The binder, a nanobody, covers a patch on a bacterial protein, the transcription regulator PadR N-terminal domain-containing protein. The patch takes in the start of the target's chain, parts of its strands, and nearby helices and loops, mixing hydrophobic and charged side chains.

Target sequence: MIIDSFKNLTESMFYVLMAFYEKETFGTEIVEFITRVSNGRVPMGPGTLYTILSKFEEGGLIIEIAVEGRKRTYQITQKGRDVFDEEIRRLDEVLETAHSLKKRVDDHKV

Starting nanobody: QVQLQESGGGLVQAGGSLRLSCAASGSSVVGNIATWYRQAPGKQREWVATMDDGGKLFYASSVEGRFTLSRDNAKNTVYLQMNSLKPEDTAVYYCNLIANFRKYWGQGTQVTVSS

Backbone model:
Amino acid sequence: MIIDSFKNLTESMFYVLMAFYEKETFGTEIVEFITRVSNGRVPMGPGTLYTILSKFEEGGLIIEIAVEGRKRTYQITQKGRDVFDEEIRRLDEVLETAHSLKKRVDDHKV
Amino acid sequence: QVQLQESGGGLVQAGGSLRLSCAASGSSVVGNIATWYRQAPGKQREWVATMDDGGKLFYASSVEGRFTLSRDNAKNTVYLQMNSLKPEDTAVYYCNLIANFRKYWGQGTQVTVSS
């Protein structure tokens, strides 16, 4: 069961977790990934990134697996995968609700 | 309430061995994340080794091949077997458990390796 801290990820948190879902990675690589997959729509500053990484590590969604000088490489845990999967389900439900409303409203137009 | 108690530290000659224990209460070590860190005086805390929530083991390069993580589920205890100890291994060793999306720390145990 997922606790309230990770039930509703911000868009930035979701993209960071997505980067780790793909592979173990580190700071600059995460920024490059997010820029690419979001077509630059999701900006990621270093302060925001390190705040998100700290939160994920404290919560056990990612773990440190290597340290070389200042480069810290992390890997997603099973708990992190569960959080990511639940966010997908939540977003699917939101979209289903929105599509249903839109269809109902649009079908009543002349 | 989750509590962690480290033990097994002490003074040992270079080349010697110690086994550290991290006994947990209030939460299981099984299915959770256990990590050992160490900190020498005047230095930043250093990651040593992790057992992840699936039981997979990871080691810092400075200790790989010399240190081994293990677990006794019946005693709810994680162990760090430290072999071929070097003076640079001298530090306070802390165990850490992440359970229920929260991080818990022990008070630490001193390891001193003399030359």

All structures and binding effects here are computed estimates that only experiments could confirm. Residues are numbered sequentially along each chain, not by an antibody scheme. Each variant makes one substitution in the incumbent, the best design so far, and is compared with it.

## Variant 1: F58L

The binder's Phe58, in CDR2, lies against the target's strand residues Ile63, Ile65 and Gln75. Is the F58L variant predicted to gain or lose affinity?

It loses a great deal of predicted affinity, and the model cannot place it reliably. Leucine is hydrophobic too, but probably cannot cover the strands as a broad, flat ring does.

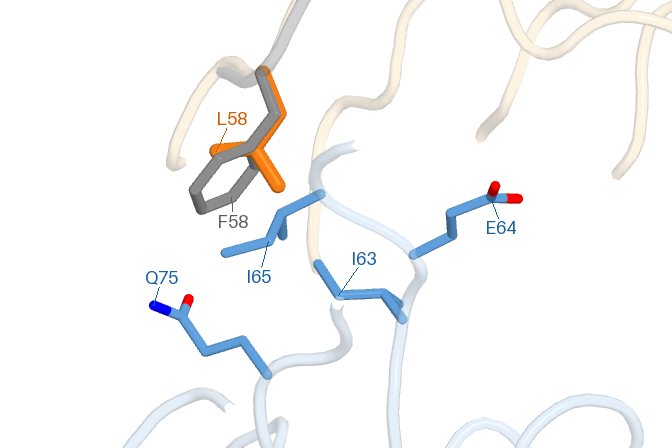
F58L overlaid on the incumbent's pose near Ile63, Ile65 and Gln75, with the old side chain gray, the new one orange and target residues blue. These views use one predicted model apiece and draw its polar contacts as dashes; some don't hold up in repeat predictions, and the text doesn't count them.

## Variant 2: G31E

In CDR1, the backbone of Gly31 hydrogen-bonds to the target's Lys79. Does G31E favour binding or disfavour it?

The prediction strongly disfavours it, leaving the binding position uncertain. An acid near a lysine sounds attractive, but the original bond needs no side chain. The loop may depend on a backbone shape that glycine adopts more easily.

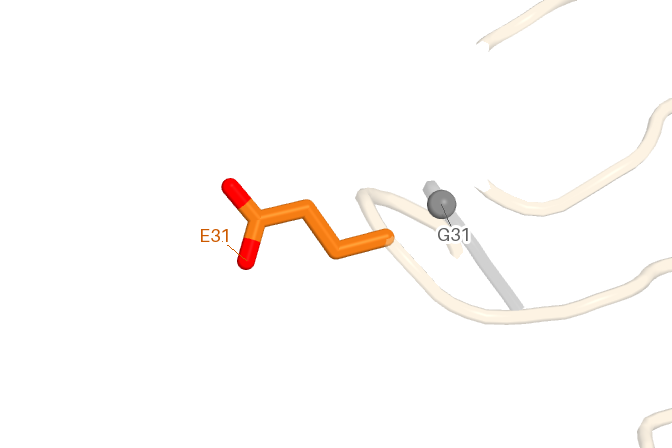
G31E, with no target residue near enough to be drawn.

## Variant 3: N100E

Asn100, in CDR3, only grazes the target's Ile3. With N100E, would the modelled complex be more or less stable?

About equally stable, so the incumbent stays. Glutamate also just brushes Ile3, suggesting that this position is too peripheral for the added charge to matter.

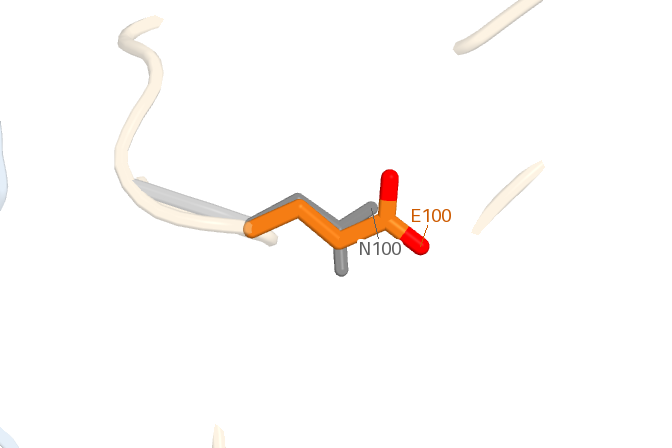
N100E, with no target residue within drawing range.

## Variant 4: F101R

CDR3's Phe101 nestles among the target's Ile2, Ile3, Phe6, Gly59, Leu61 and Val83. How would F101R change the interaction?

It is predicted to weaken it greatly, and no dependable arrangement emerges. This largely hydrophobic pocket probably offers little to repay stripping water from a charged side chain.

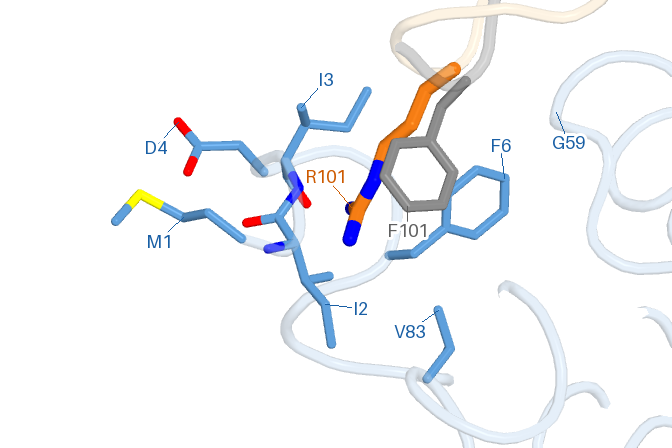
F101R overlaid on the incumbent's pose, among target residues including Ile2, Ile3, Phe6 and Val83.

## Variant 5: F58N

F58N replaces the binder's ring over the target's Ile63, Ile65 and Gln75 with a small amide. Does predicted affinity rise or fall?

It falls steeply, and the variant docks without confidence. Asparagine is short and polar, so it likely leaves the isoleucines poorly covered.

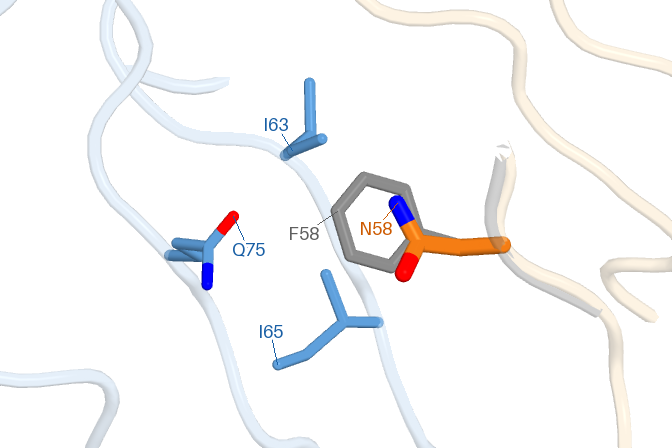
F58N overlaid on the incumbent's pose beside Ile63, Ile65 and Gln75.

## Variant 6: I98M

The binder's Ile98, in CDR3, rests on the target's Gly60. Does the model favour or disfavour I98M?

It strongly disfavours it and finds no trustworthy fit. Glycine leaves the target's backbone open to close approach, and stiff, branched isoleucine may sit there better than long, flexible methionine.

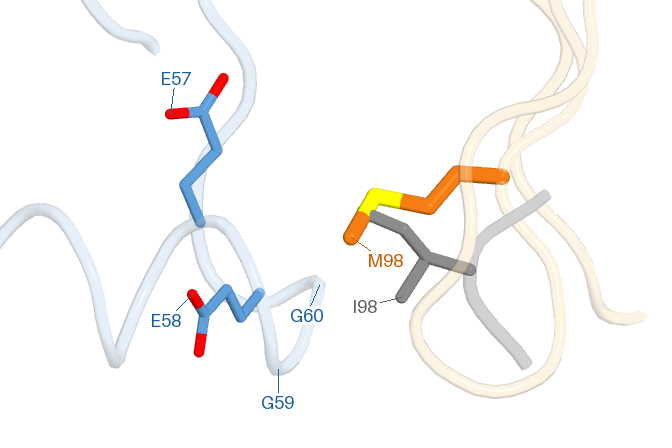
I98M near the target's Glu57, Glu58, Gly59 and Gly60.

## Variant 7: I33M

Ile33, in CDR1, fits against the target's Gly60, Ile63 and Thr77. If I33M went into the binder, would the complex be more or less stable?

Much less stable, by prediction, with its geometry left in doubt. Both side chains are hydrophobic, so the compact, branched shape of isoleucine is probably what matters.

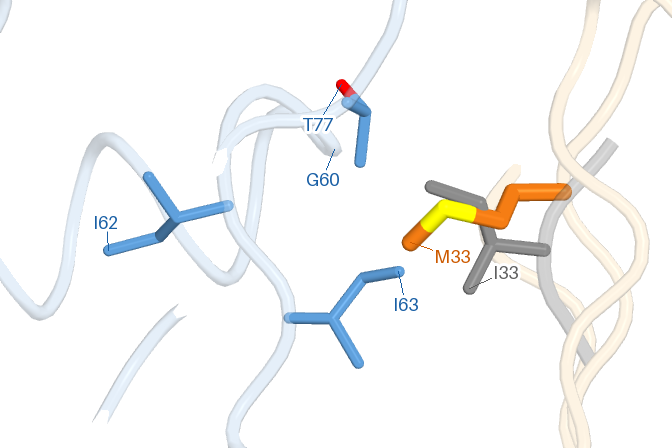
I33M beside the target's Gly60, Ile62, Ile63 and Thr77.

## Variant 8: F101Y

F101Y adds a hydroxyl to the binder's ring among the target's Ile2, Ile3, Phe6, Gly59, Leu61 and Val83. How would it change the interaction?

It is predicted to strengthen it, and this variant becomes the incumbent. Tyr101 keeps most of the pocket contacts and reaches Met1 and Lys79, though Val83 drops away. The gain plausibly comes from extending the packing while preserving the ring; no new hydrogen bond appears.

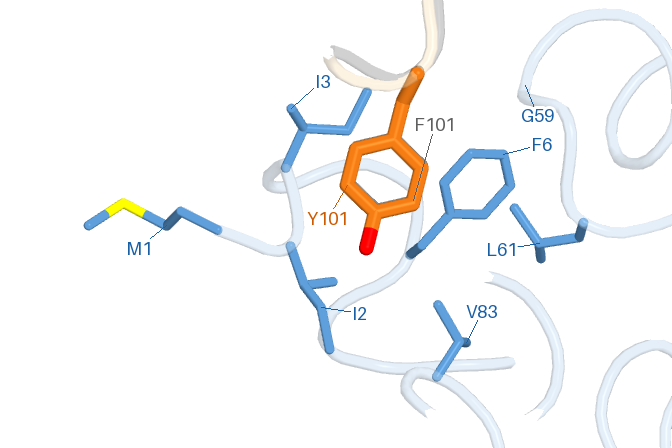
F101Y among target residues including Met1, Ile2, Ile3, Phe6 and Leu61.

## Variant 9: D53W

Asp53, in CDR2, forms a salt bridge with the target's Lys79, hydrogen-bonds to the backbone of Gln78 and Lys79, and leans on Gln78. Is D53W expected to gain or lose affinity?

The expected loss is large, and the model settles on no convincing complex. Tryptophan lacks the carboxylate that likely secures this spot, and its bulk may add crowding.

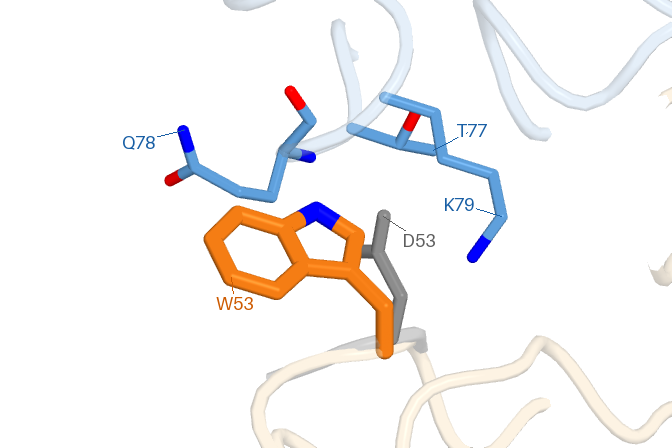
D53W overlaid on the incumbent's pose at Thr77, Gln78 and Lys79.

## Variant 10: Y101E

The binder's Tyr101 touches the target's Met1, Ile2, Ile3, Phe6, Gly59, Leu61 and Lys79. Does Y101E favour binding or disfavour it?

It heavily disfavours predicted binding, and placement becomes unreliable. Despite nearby Lys79, glutamate fares as arginine did, suggesting that neither charge can stand in for a ring here.

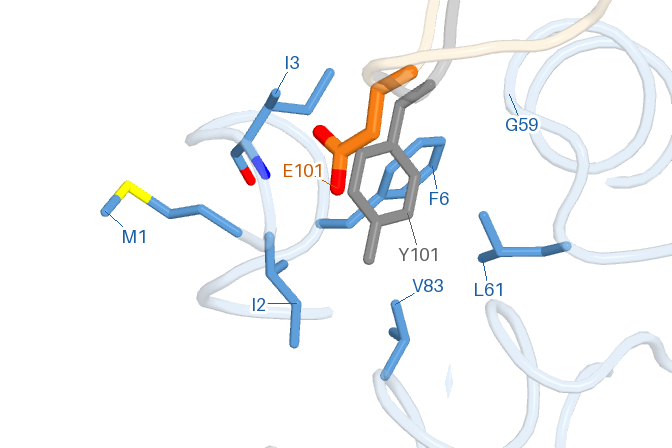
Y101E overlaid on the incumbent's pose near Ile2, Ile3, Phe6 and Leu61.

## Variant 11: N32Y

Asn32, in CDR1, hydrogen-bonds to the target's Lys79. Would N32Y make the computed complex more or less stable?

Far less stable, with no well-defined binding mode. Tyrosine can form hydrogen bonds, but its hydroxyl lies much farther from the backbone and probably cannot reproduce the short amide's contact.

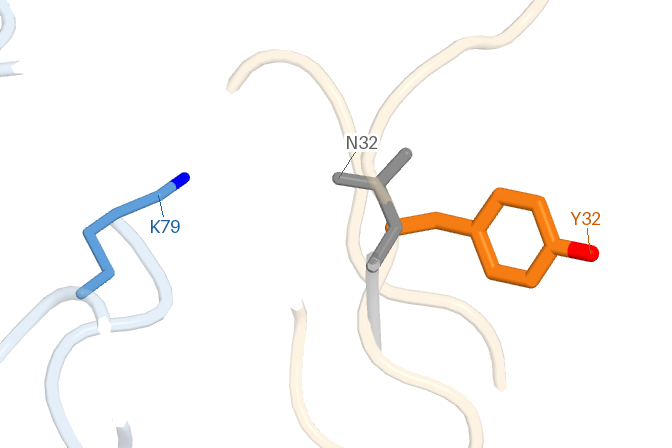
N32Y next to the target's Lys79.

## Variant 12: F58Q

F58Q puts a longer amide than asparagine where the binder's Phe58 meets the target's Ile63, Ile65 and Gln75. How would the interaction change?

It would weaken sharply in the model, which cannot position the variant with confidence. Leucine, asparagine and glutamine all lack an aromatic ring, the likeliest common cause of their results.

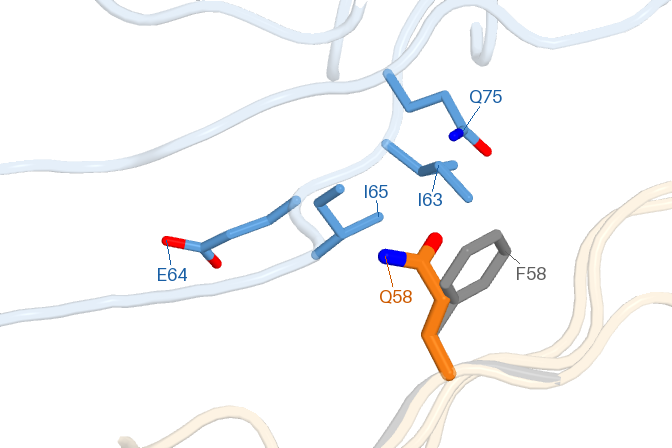
F58Q overlaid on the incumbent's pose near Ile63, Glu64, Ile65 and Gln75.

## Variant 13: K103R

Lys103, in CDR3, forms salt bridges with the target's Glu57 and Glu58 and lies against Glu58. Does K103R gain or lose predicted affinity?

It gains predicted affinity and becomes the incumbent, carrying F101Y+K103R. Arg103 keeps the packing and salt bridge with Glu58, but trades the Glu57 salt bridge for a hydrogen bond to that residue's backbone. Its broad guanidinium group may be better at engaging side chain and backbone together.

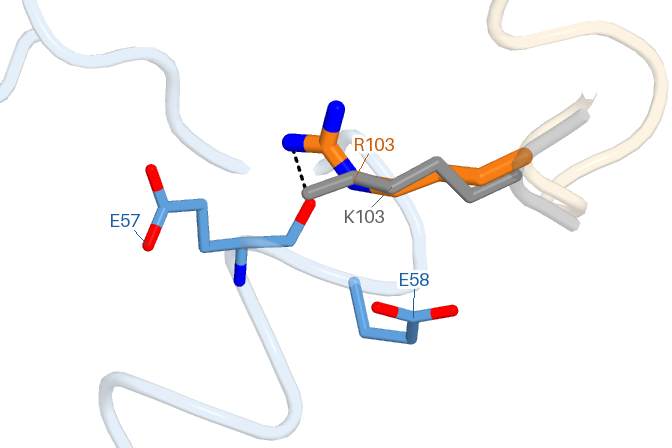
K103R beside the target's Glu57 and Glu58.

## Variant 14: Y101G

In this incumbent, Tyr101 contacts the target's Met1, Ile2, Ile3, Phe6, Leu61, Lys79 and Val83. Does Y101G favour or disfavour modelled binding?

It disfavours it by a wide margin, and no credible docking remains. Glycine adds no charge but would leave the pocket empty, which suggests that the ring's packing is itself needed.

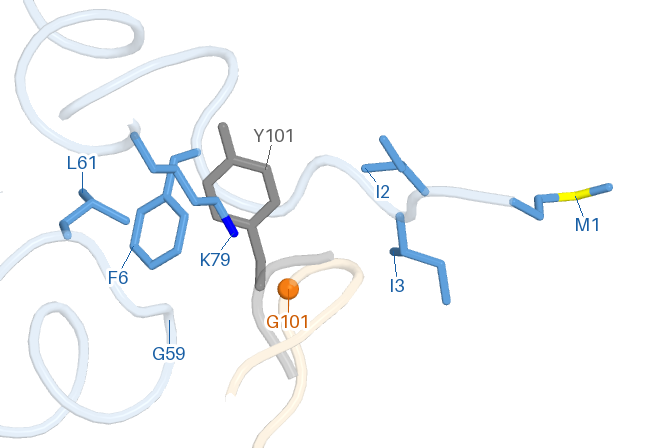
Y101G amid target residues including Ile2, Ile3, Phe6, Leu61 and Lys79.

## Variant 15: F58Y

F58Y adds a hydroxyl to the binder's ring on the target's Ile63, Ile65 and Gln75. Would the complex be more or less stable?

It is predicted to be about equally stable, so Phe58 stays. Tyr58 still covers both isoleucines and now hydrogen-bonds to Gln75, while the binder's Trp47 loses a contact with the target's Ala66. These changes may offset each other, and the tolerance for tyrosine supports the need for a ring.

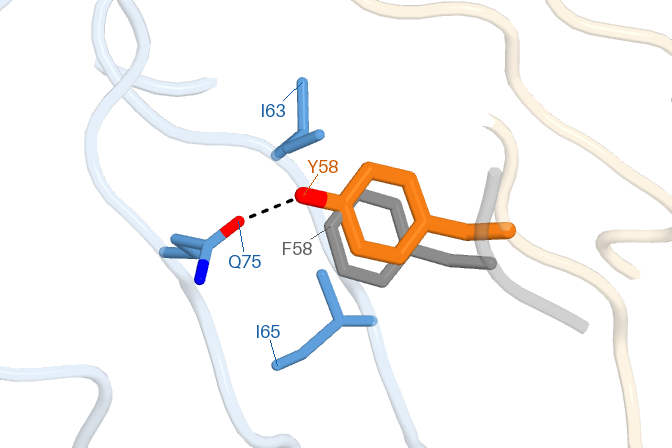
F58Y against the target's Ile63, Ile65 and Gln75.

## Variant 16: G54N

Gly54, in CDR2, has no consistent contact with the target. How would G54N change the interaction?

It is predicted to strengthen it, so G54N joins F101Y+K103R in the incumbent. Asn54 only skims the target's Gln78, too little to explain the gain. It might steady the loop that carries Asp53.

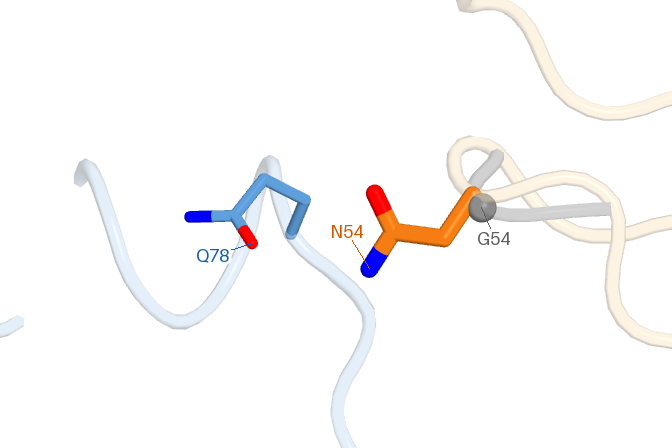
G54N near the target's Gln78.

## Variant 17: D53N

The binder's Asp53 sits against the target's Thr77 and Gln78, hydrogen-bonds to the backbone of Gln78 and Lys79, and makes a salt bridge with Lys79. Does D53N gain or lose predicted affinity?

It loses a large amount. The binder adopts a different pose, with Asn53 hydrogen-bonding to the target's Gln75 instead. Asparagine nearly matches aspartate in size, so the carboxylate, also missing in D53W, is probably what anchors this site.

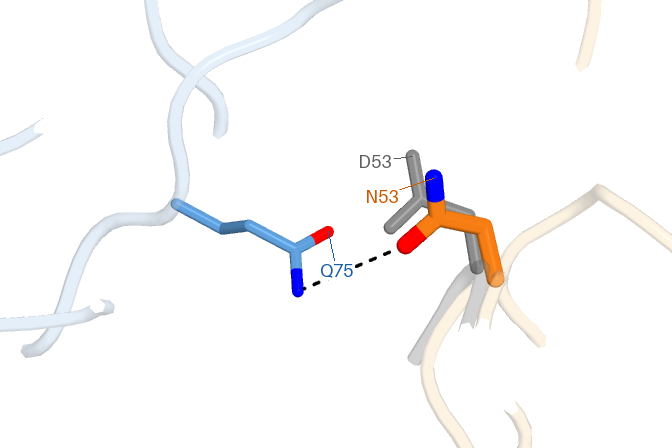
D53N near the target's Gln75, with the incumbent overlaid on the variant's pose.

## The overall best design

The best design carries G54N+F101Y+K103R. Its predicted binding is far better than the starting nanobody's, and its interface is modelled with moderate confidence.

Final nanobody: QVQLQESGGGLVQAGGSLRLSCAASGSSVVGNIATWYRQAPGKQREWVATMDDNGKLFYASSVEGRFTLSRDNAKNTVYLQMNSLKPEDTAVYYCNLIANYRRYWGQGTQVTVSS

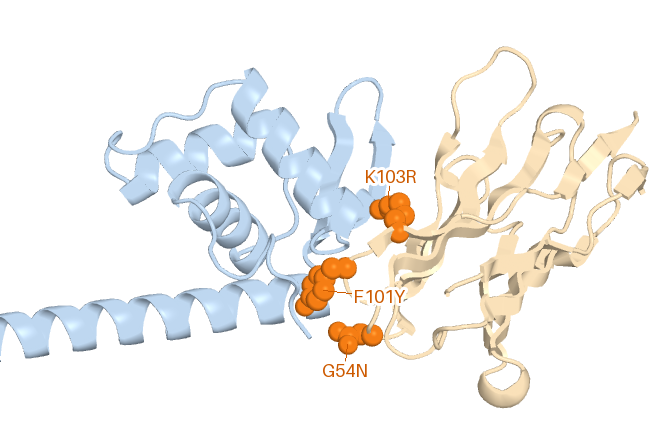
The whole final complex, with the target pale blue, the binder pale orange and the side chains that differ from the start as orange spheres.

## What this target wants

The predictions favour aromatic rings at two binder positions. Position 101 fills the pocket around the target's Ile2, Ile3, Phe6 and Leu61, with tyrosine ahead of phenylalanine. Position 58 covers the target's Ile63 and Ile65, and either ring serves. The binder's Ile33 and Ile98, both against the target's Gly60, are best left as they are. Trp47 and Thr50 also pack on the target's strands but are untested.

Among polar contacts, the predictions favour keeping the binder's Gly31, Asn32 and Asp53 around the target's Lys79, and placing arginine at 103 against the target's Glu57 and Glu58. At the margin, asparagine beats glycine at 54, while 100 accepts asparagine or glutamate.

They argue against a charge or a vacancy at 101, a non-aromatic side chain at 58, methionine at 33 or 98, glutamate at 31, tyrosine at 32, and removing the carboxylate at 53.